Engineer: How does a minibinder cover a patch of greasy side chains bordered by acids and exposed loop backbone? That is the problem posed by this site on the addiction module HigA family antidote from Pseudomonadota.

The target sequence is: MTTPTNKLPPIHPGEFLREDMDELGLSARALAEAIDVPHNRIAAILRGERAITADTALRLARYFGTSAEVWMNLQQAYDLKKTELERGQEIRKAVKRNKDSFQSVVGR

The starting binder, our initial working design, is: MSLFERILKVAKESGLDPEKVARARENYELGEKIQPKLALRDGYAIAYILYSQLGERAPDEQLEVLAEFEEELAANQ

Co-folded model of the target and the binder:
């Protein structure tokens, strides 16, 4: 099976935030002031060094109108994709499927 | 059919939980109402989320729609 040539990499939610800020002409300082957080929190998120927490997601949602759930889902997608790419093979080698308790499914 | 409607249709046909499809639509419609300048970017973010939620079940068609979103975003810079 061929892999699509435009396979998407893990995208940190800070990249989505940066694009929203650029579209609206917002600096990191201006956004941090608007949502009442330290500016270094925004800067770290934009650099991909800090996760968007529920607190930050709620503040962003109130300011931008995008739901907090969207921000939390972007963070979840990033965390899972990054971890799968970096450690997926290691995890599959280290953790075996539970073979017998799955007979609790219909038709034991 | 809009790009966003196509992404929802593909996700639903690929077996994504109907509640997640409905919630994605609700999130998109809210954002478009409140901040229409971000609607295209919001649509892409939600489409990316749906792609992630499908995981290994994501069909090539889903990636094609995402690529069309990327092209439209680039054209609107």
């Amino acid at each position: 099976m061929t892999t699509p040539t435009n396979k998407l990499p893990p995208i940190h939610p800070g990249e989505f935030l940066r694009e929203d800020m650029d579209e609206l002409g917002l600096s990191a300082r201006a956004l941090a002031e608007a949502i009442d957080v330290p500016h270094n929190r925004i800067a770290a998120i934009l650099r991909g060094e800090r996760a968007i927490t529920a607190d930050t997601a709620l503040r962003l949602a109130r300011y931008f109108g995008t739901s907090a759930e969207v921000w939390m889902n972007l963070q979840q997608a990033y965390d899972l994709k990054k971890t799968e790419l970096e450690r997926g093979q290691e995890i599959r080698k280290a953790v075996k499927r539970n073979k017998d308790s799955f007979q609790s499914v219909v038709g034991r | 059919m809009s790009l966003f409607e196509r992404i929802l249709k593909v996700a639903k046909e690929s077996g994504l939980d109907p509640e997640k499809v409905a919630r994605a639509r609700e999130n998109y419609e809210l954002g478009e109402k409140i901040q229409p300048k971000l609607a295209l970017r919001d649509g892409y973010a939600i489409a990316y989320i749906l792609y992630s939620q499908l995981g290994e079940r994501a069909p090539d068609e889903q990636l094609e729609v995402l690529a069309e979103f990327e092209e439209e975003l680039a054209a609107n810079q």

Analyst: Every structure and binding change discussed here is a model's prediction rather than an observation.

Engineer: Take binder Lys37 to Asn with Ala45 to Tyr. The lysine rests on target Leu24, the alanine on Phe16 and Leu74.

Analyst: The variant is computed to be strongly unfavorable, with no reliable binding position. Tyrosine may be too bulky, though either mutation could be responsible.

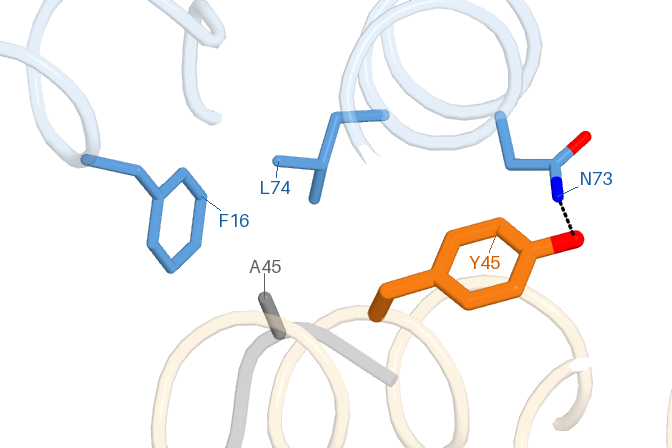
Binder Ala45 to Tyr, old side chain gray and new orange, with target Phe16, Asn73 and Leu74 in blue. Throughout, dashed lines are the polar contacts of just the one model drawn; the text counts only contacts that most of the models share.

Engineer: What about Ala45 to Leu, plus Asp42 to Asn? That aspartate sits near the like-charged target Asp20.

Analyst: The modelled interaction gets much weaker. Leu45 keeps alanine's partners, and Asn42 grazes target Thr66. Crowding at 45 may outweigh any relief from repulsion.

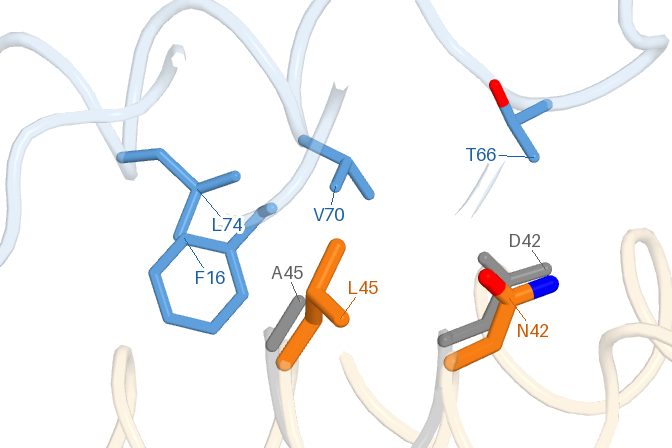
Ala45 to Leu and Asp42 to Asn, with target Phe16, Thr66 and Leu74.

Engineer: And Tyr44 to Arg with Glu70 to Ser? Only the tyrosine has a steady partner, target Phe16.

Analyst: That is computed to be very unfavorable, leaving the binder's placement uncertain. Losing aromatic packing is a plausible cause.

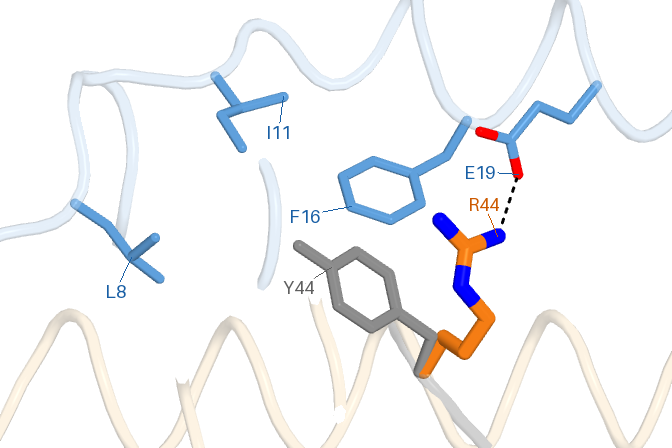
Tyr44 to Arg, with target Phe16 and Glu19.

Engineer: Binder Tyr48 lies against target Leu8, Ile11 and Phe16 and hydrogen-bonds to Ile11's backbone, while binder Leu63 has no steady contact. What of Tyr48 to Leu with Leu63 to Ile?

Analyst: The modelled interaction gets far weaker. The binder shifts, putting Leu48 on target Asn73, Leu74 and Ala77, while Ile63 skims the target's N-terminus. Leucine probably cannot replace the ring's reach.

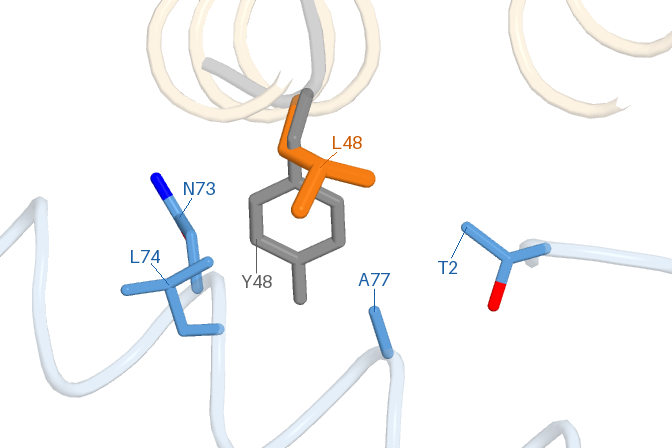
Tyr48 to Leu, the old binder overlaid on the new pose, with target Asn73, Leu74 and Ala77.

Engineer: Suppose Tyr48 to Lys accompanies Leu38 to Arg. That leucine nestles against target Asp20, Glu23 and Leu24.

Analyst: The pair is computed to be highly unfavorable, and no dependable pose emerges. Burying charges at packing positions is likely costly, even with acids nearby.

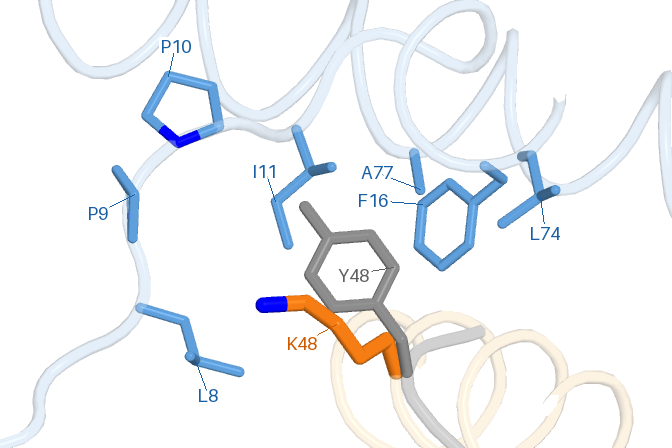
Tyr48 to Lys, overlaid on the earlier pose, with target Leu8, Ile11 and Phe16.

Engineer: How about Arg41 to Thr with Ser52 to Thr? The arginine forms salt bridges with target Glu19 and Glu23; the serine brushes target Ala77.

Analyst: The modelled interaction gets much weaker, without a clear arrangement. Lost charge pairing could contribute, but neither mutation is isolated.

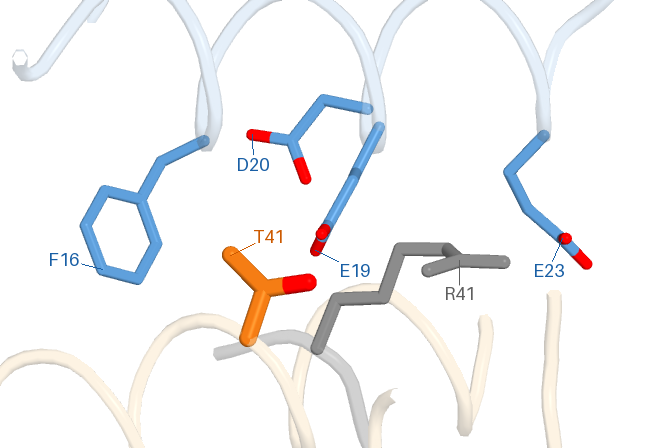
Arg41 to Thr, with target Glu19 and Glu23.

Engineer: Binder Asn27 hydrogen-bonds to target Ser67 and Glu69. What follows from Asn27 to Leu, with Lys37 to Tyr beside target Leu24?

Analyst: This is computed to be strongly unfavorable, and the pose is unresolved. Leucine's side chain cannot make those hydrogen bonds, which may be part of the cost.

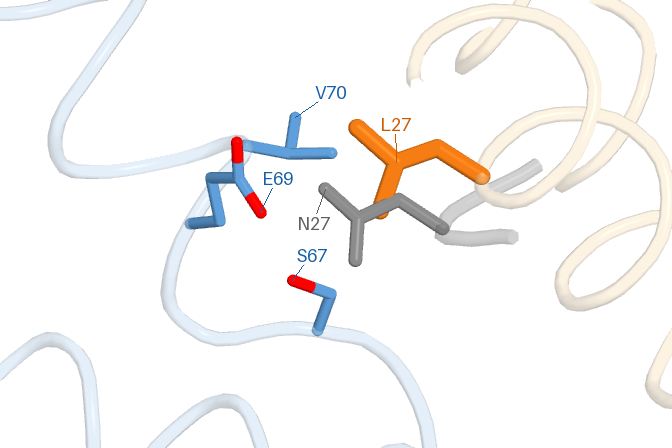
Asn27 to Leu, with target Ser67, Glu69 and Val70.

Engineer: Consider Ile49 to Val with Ala75 to Glu. The isoleucine meets target Val70, Asn73 and Leu74; the alanine has no regular partner.

Analyst: The modelled interaction gets weaker. The shorter Val49 misses target Val70, a loss perhaps outweighing new contacts elsewhere with target Phe64 and Asn6.

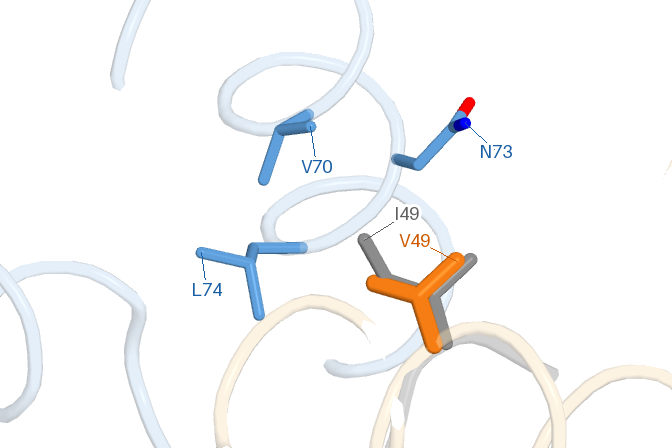
Ile49 to Val, with target Val70, Asn73 and Leu74.

Engineer: And Asp60 to Pro with Leu63 to Phe, where neither original residue consistently touches the target?

Analyst: The computed effect is about neutral, so the working design stays. Phe63 reaches target Lys7 and Leu8, while binder Arg41 trades its salt bridges for one with target Asp20. Gains and losses may cancel.

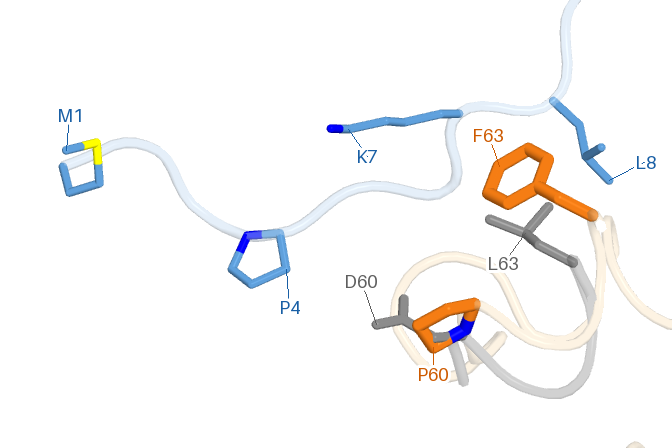
Leu63 to Phe and Asp60 to Pro, with target Lys7 and Leu8.

Engineer: What about Leu38 to Phe with Tyr48 to Ala, changing the residues against target Leu24 and Ile11, respectively?

Analyst: The variant is computed to be very unfavorable, with no trustworthy placement. Alanine probably leaves a gap, and phenylalanine may fit poorly.

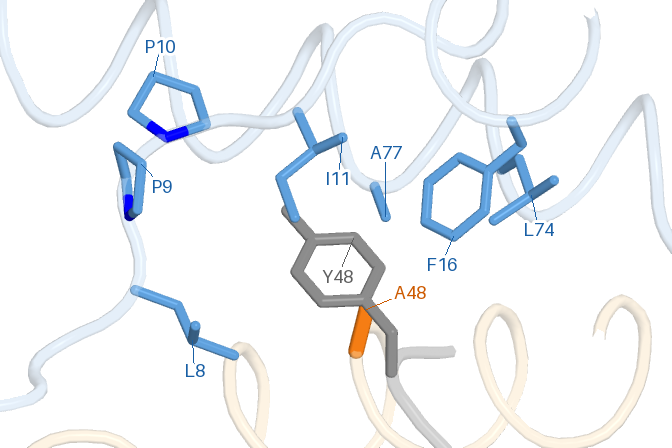
Tyr48 to Ala, overlaid on the earlier pose, with target Leu8, Ile11 and Phe16.

Engineer: Take Ile34 to Asn with Gln77 to Arg. The isoleucine rests on target Gly65; the glutamine has no steady partner.

Analyst: The modelled interaction gets stronger, and both mutations enter the working design. Asn34 hydrogen-bonds to target Gly65's backbone, and Arg77 forms a salt bridge with target Glu19. Binder Leu30 gains packing against target Thr66 and Ser67, as does binder Leu38 against target Phe64. Both mutations plausibly suit the polar border, but their shares are unknown.

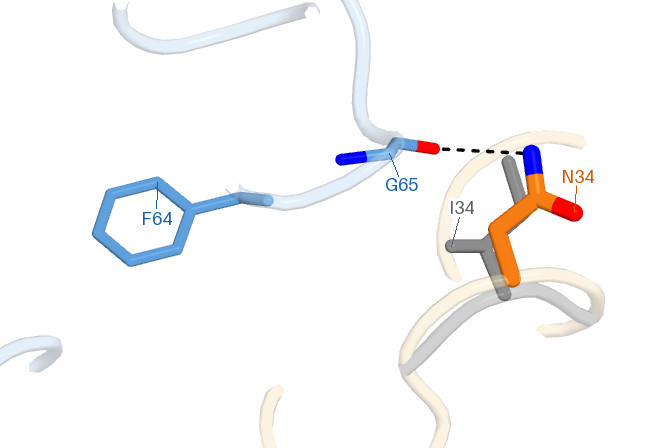
Ile34 to Asn, with target Phe64 and Gly65.

Engineer: From there, what of Leu38 to Gln with Glu56 to Ile? The leucine's partners now include target Phe64; the glutamate grazes target Pro4.

Analyst: That is computed to be highly unfavorable, with no convincing pose. Polar glutamine may be a poor substitute for leucine's snug packing.

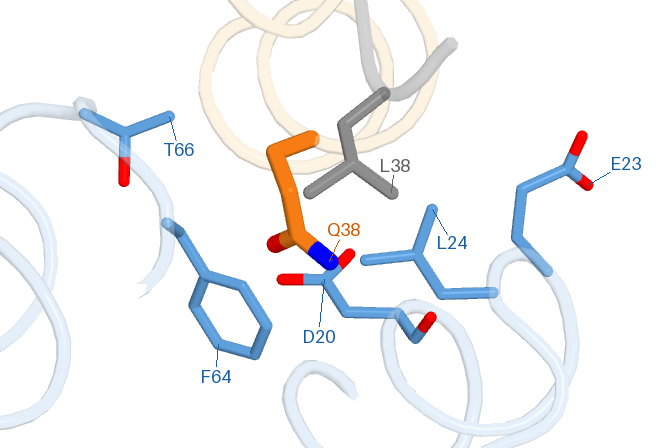
Leu38 to Gln, overlaid on the earlier pose, with target Leu24 and Phe64.

Engineer: And Gln35 to Lys with Lys37 to Asn? The glutamine skims target Leu24, Phe64 and Thr66, and the lysine leans on Leu24.

Analyst: The modelled interaction gets weaker. Lys35 settles against target Phe64, which binder Leu38 loses, and Asn37 hardly reaches target Glu23 and Leu24. Looser packing may explain it.

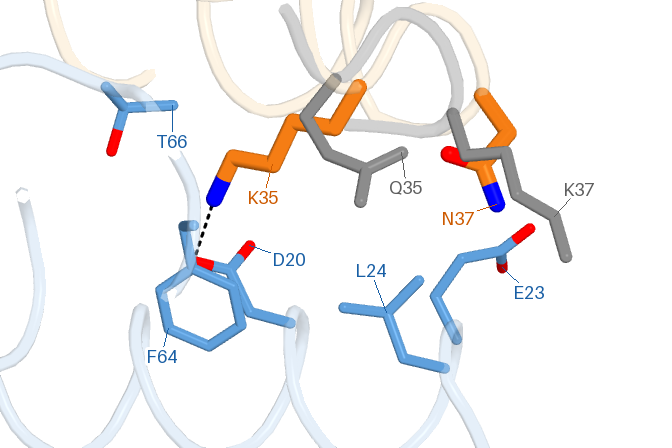
Gln35 to Lys and Lys37 to Asn, with target Leu24 and Phe64.

Engineer: How about Ile7 to Ala with Glu56 to Asp? The isoleucine lacks steady target contact, and the glutamate only brushes target Pro4.

Analyst: The pair is computed to be favorable and joins the working design. Ala7 stays off the interface, and Asp56 grazes target Thr3 and Thr5. Binder Leu63 gains packing against target Leu8, while binder Tyr48 loses its hydrogen bond. These contacts do not clearly explain the gain.

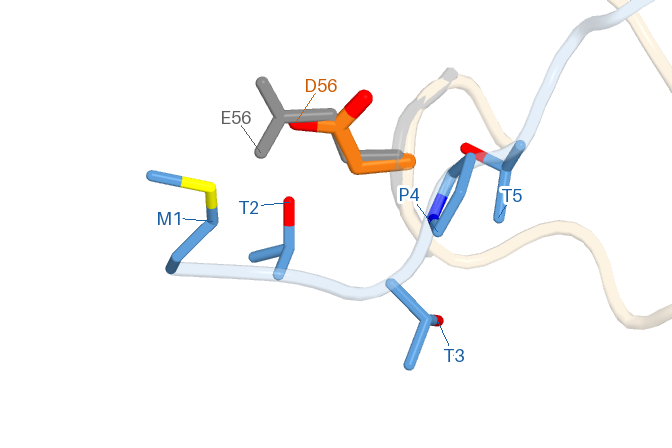
Glu56 to Asp, with target Thr3, Pro4 and Thr5.

Engineer: Suppose Asn34 to Ile comes with Tyr48 to Leu. The asparagine bonds to target Gly65; the tyrosine covers target Leu8, Ile11, Phe16 and Leu74.

Analyst: The modelled interaction gets far weaker. In an altered pose, Ile34 loses steady contact and Leu48 again moves to target Asn73, Leu74 and Ala77. The repeat suggests that tyrosine helps position the binder.

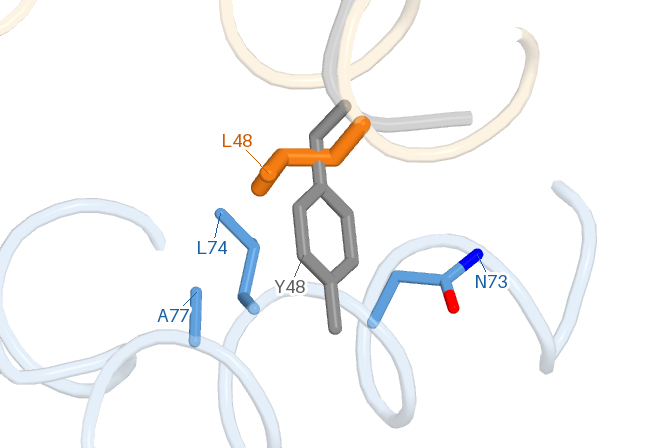
Tyr48 to Leu, the old binder overlaid on the new pose, with target Asn73, Leu74 and Ala77.

Engineer: What of Asn27 to Tyr with Ala45 to Trp? The asparagine bonds to target Ser67 and Glu69; the alanine faces target Phe16 and Leu74.

Analyst: Together they are computed to be strongly unfavorable. Both rings find packing, but position 27's hydrogen bonds disappear, and binder Arg23, Leu38 and Tyr44 lose contacts. The bulk may wedge the surfaces apart.

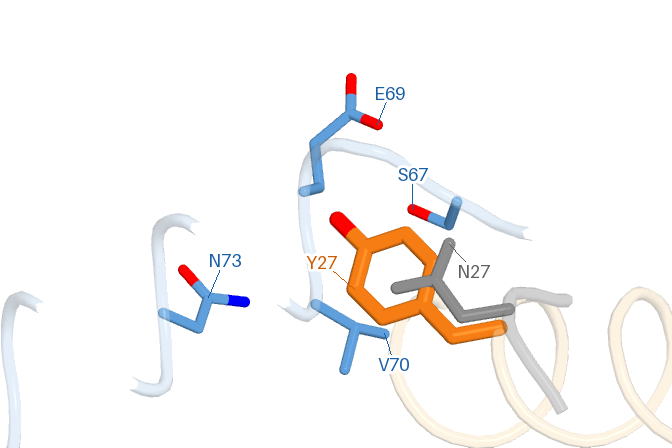
Asn27 to Tyr, with target Ser67, Glu69 and Val70.

Engineer: And Arg23 to Lys with Asp42 to Glu? The arginine forms a salt bridge with target Glu69; the aspartate remains near target Asp20.

Analyst: The modelled interaction is essentially unchanged, and neither is kept. Lys23 touches target Glu69 without the bridge, while Glu42 lies against target Val70, possibly compensating.

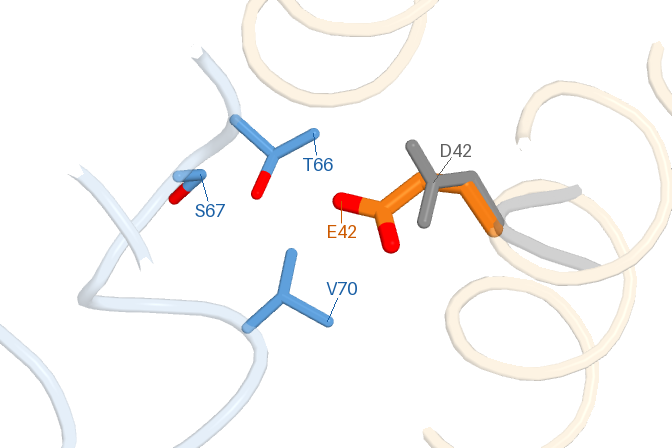
Asp42 to Glu, with target Thr66, Ser67 and Val70.

Engineer: Consider Arg41 to Ile with Tyr51 to Asn. The arginine now simply rests on target Glu19. The tyrosine contacts target Asn6 and Leu8 and hydrogen-bonds to Lys7's backbone.

Analyst: This is computed to be unfavorable. Ile41 meets target Glu19 and Asp20, while Asn51 bonds to target Asn6 and retains Leu8. A greasy group beside acids and a missing ring could both hurt.

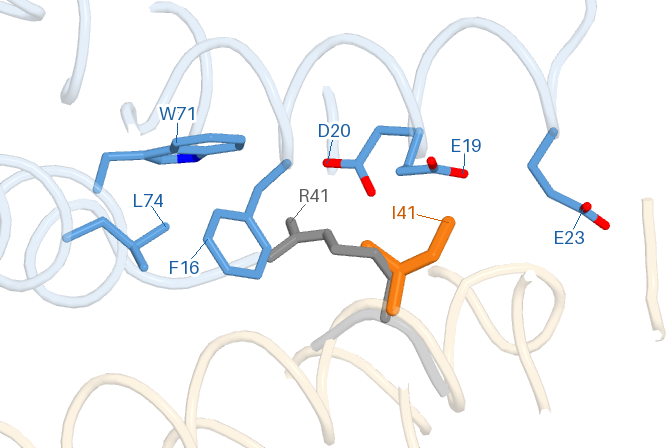
Arg41 to Ile, with target Glu19 and Asp20.

Engineer: What about Leu38 to Ala with Ile49 to Thr? The leucine's partners include target Leu24 and Phe64; the isoleucine's are Val70, Asn73 and Leu74.

Analyst: The modelled interaction gets much weaker. The binder repositions, Ala38 has no steady partner, and Thr49 hydrogen-bonds to target Asn73. That bond probably cannot repay the lost hydrophobic packing.

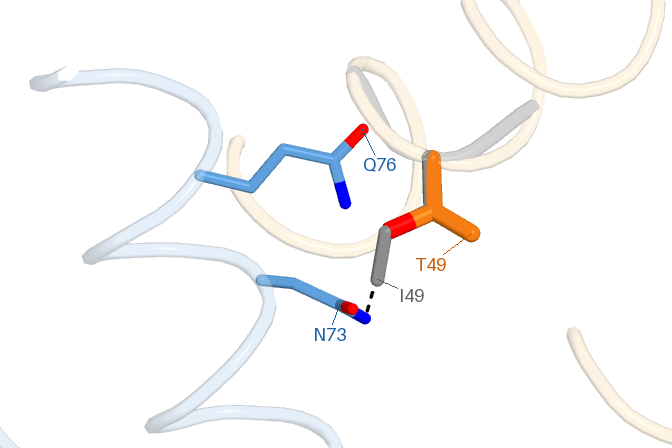
Ile49 to Thr, the old binder overlaid on the new pose, with target Asn73 and Gln76.

Engineer: Which design comes out best overall?

Analyst: The one carrying Ile7 to Ala, Ile34 to Asn, Glu56 to Asp and Gln77 to Arg. Its modelled interaction is far stronger than the starting binder's, and its interface is confidently predicted.

Its sequence is: MSLFERALKVAKESGLDPEKVARARENYELGEKNQPKLALRDGYAIAYILYSQLGDRAPDEQLEVLAEFEEELAANR

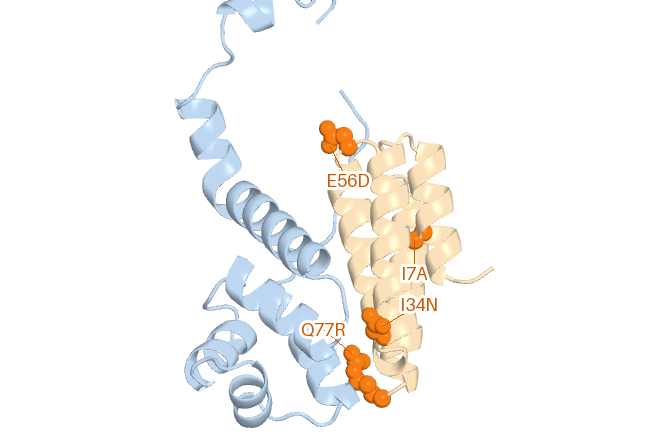
The final complex, target pale blue and binder pale orange, with side chains that differ from the start as orange spheres.

Engineer: So what does this target want from a binder?

Analyst: The mutations come in pairs, so individual preferences are inferences. The predictions favor a helix with closely fitted hydrophobic groups: aromatic Tyr44 and Tyr48 over target Phe16, a small Ala45 against target Phe16 and Leu74, Ile49 reaching target Val70, and Leu38 against target Leu24 and Phe64.

Around that core, they favor matched polar partners: Asn27 for target Ser67 and Glu69, Asn34 and Tyr51 for the target's loop backbone, and Arg41 and Arg77 near target Glu19, with the long Lys37 reaching target Leu24. They disfavor bulk at binder position 45, losing the ring at 48, shortening 49, replacing leucine at 38, and trading position 27's hydrogen bonds for packing alone.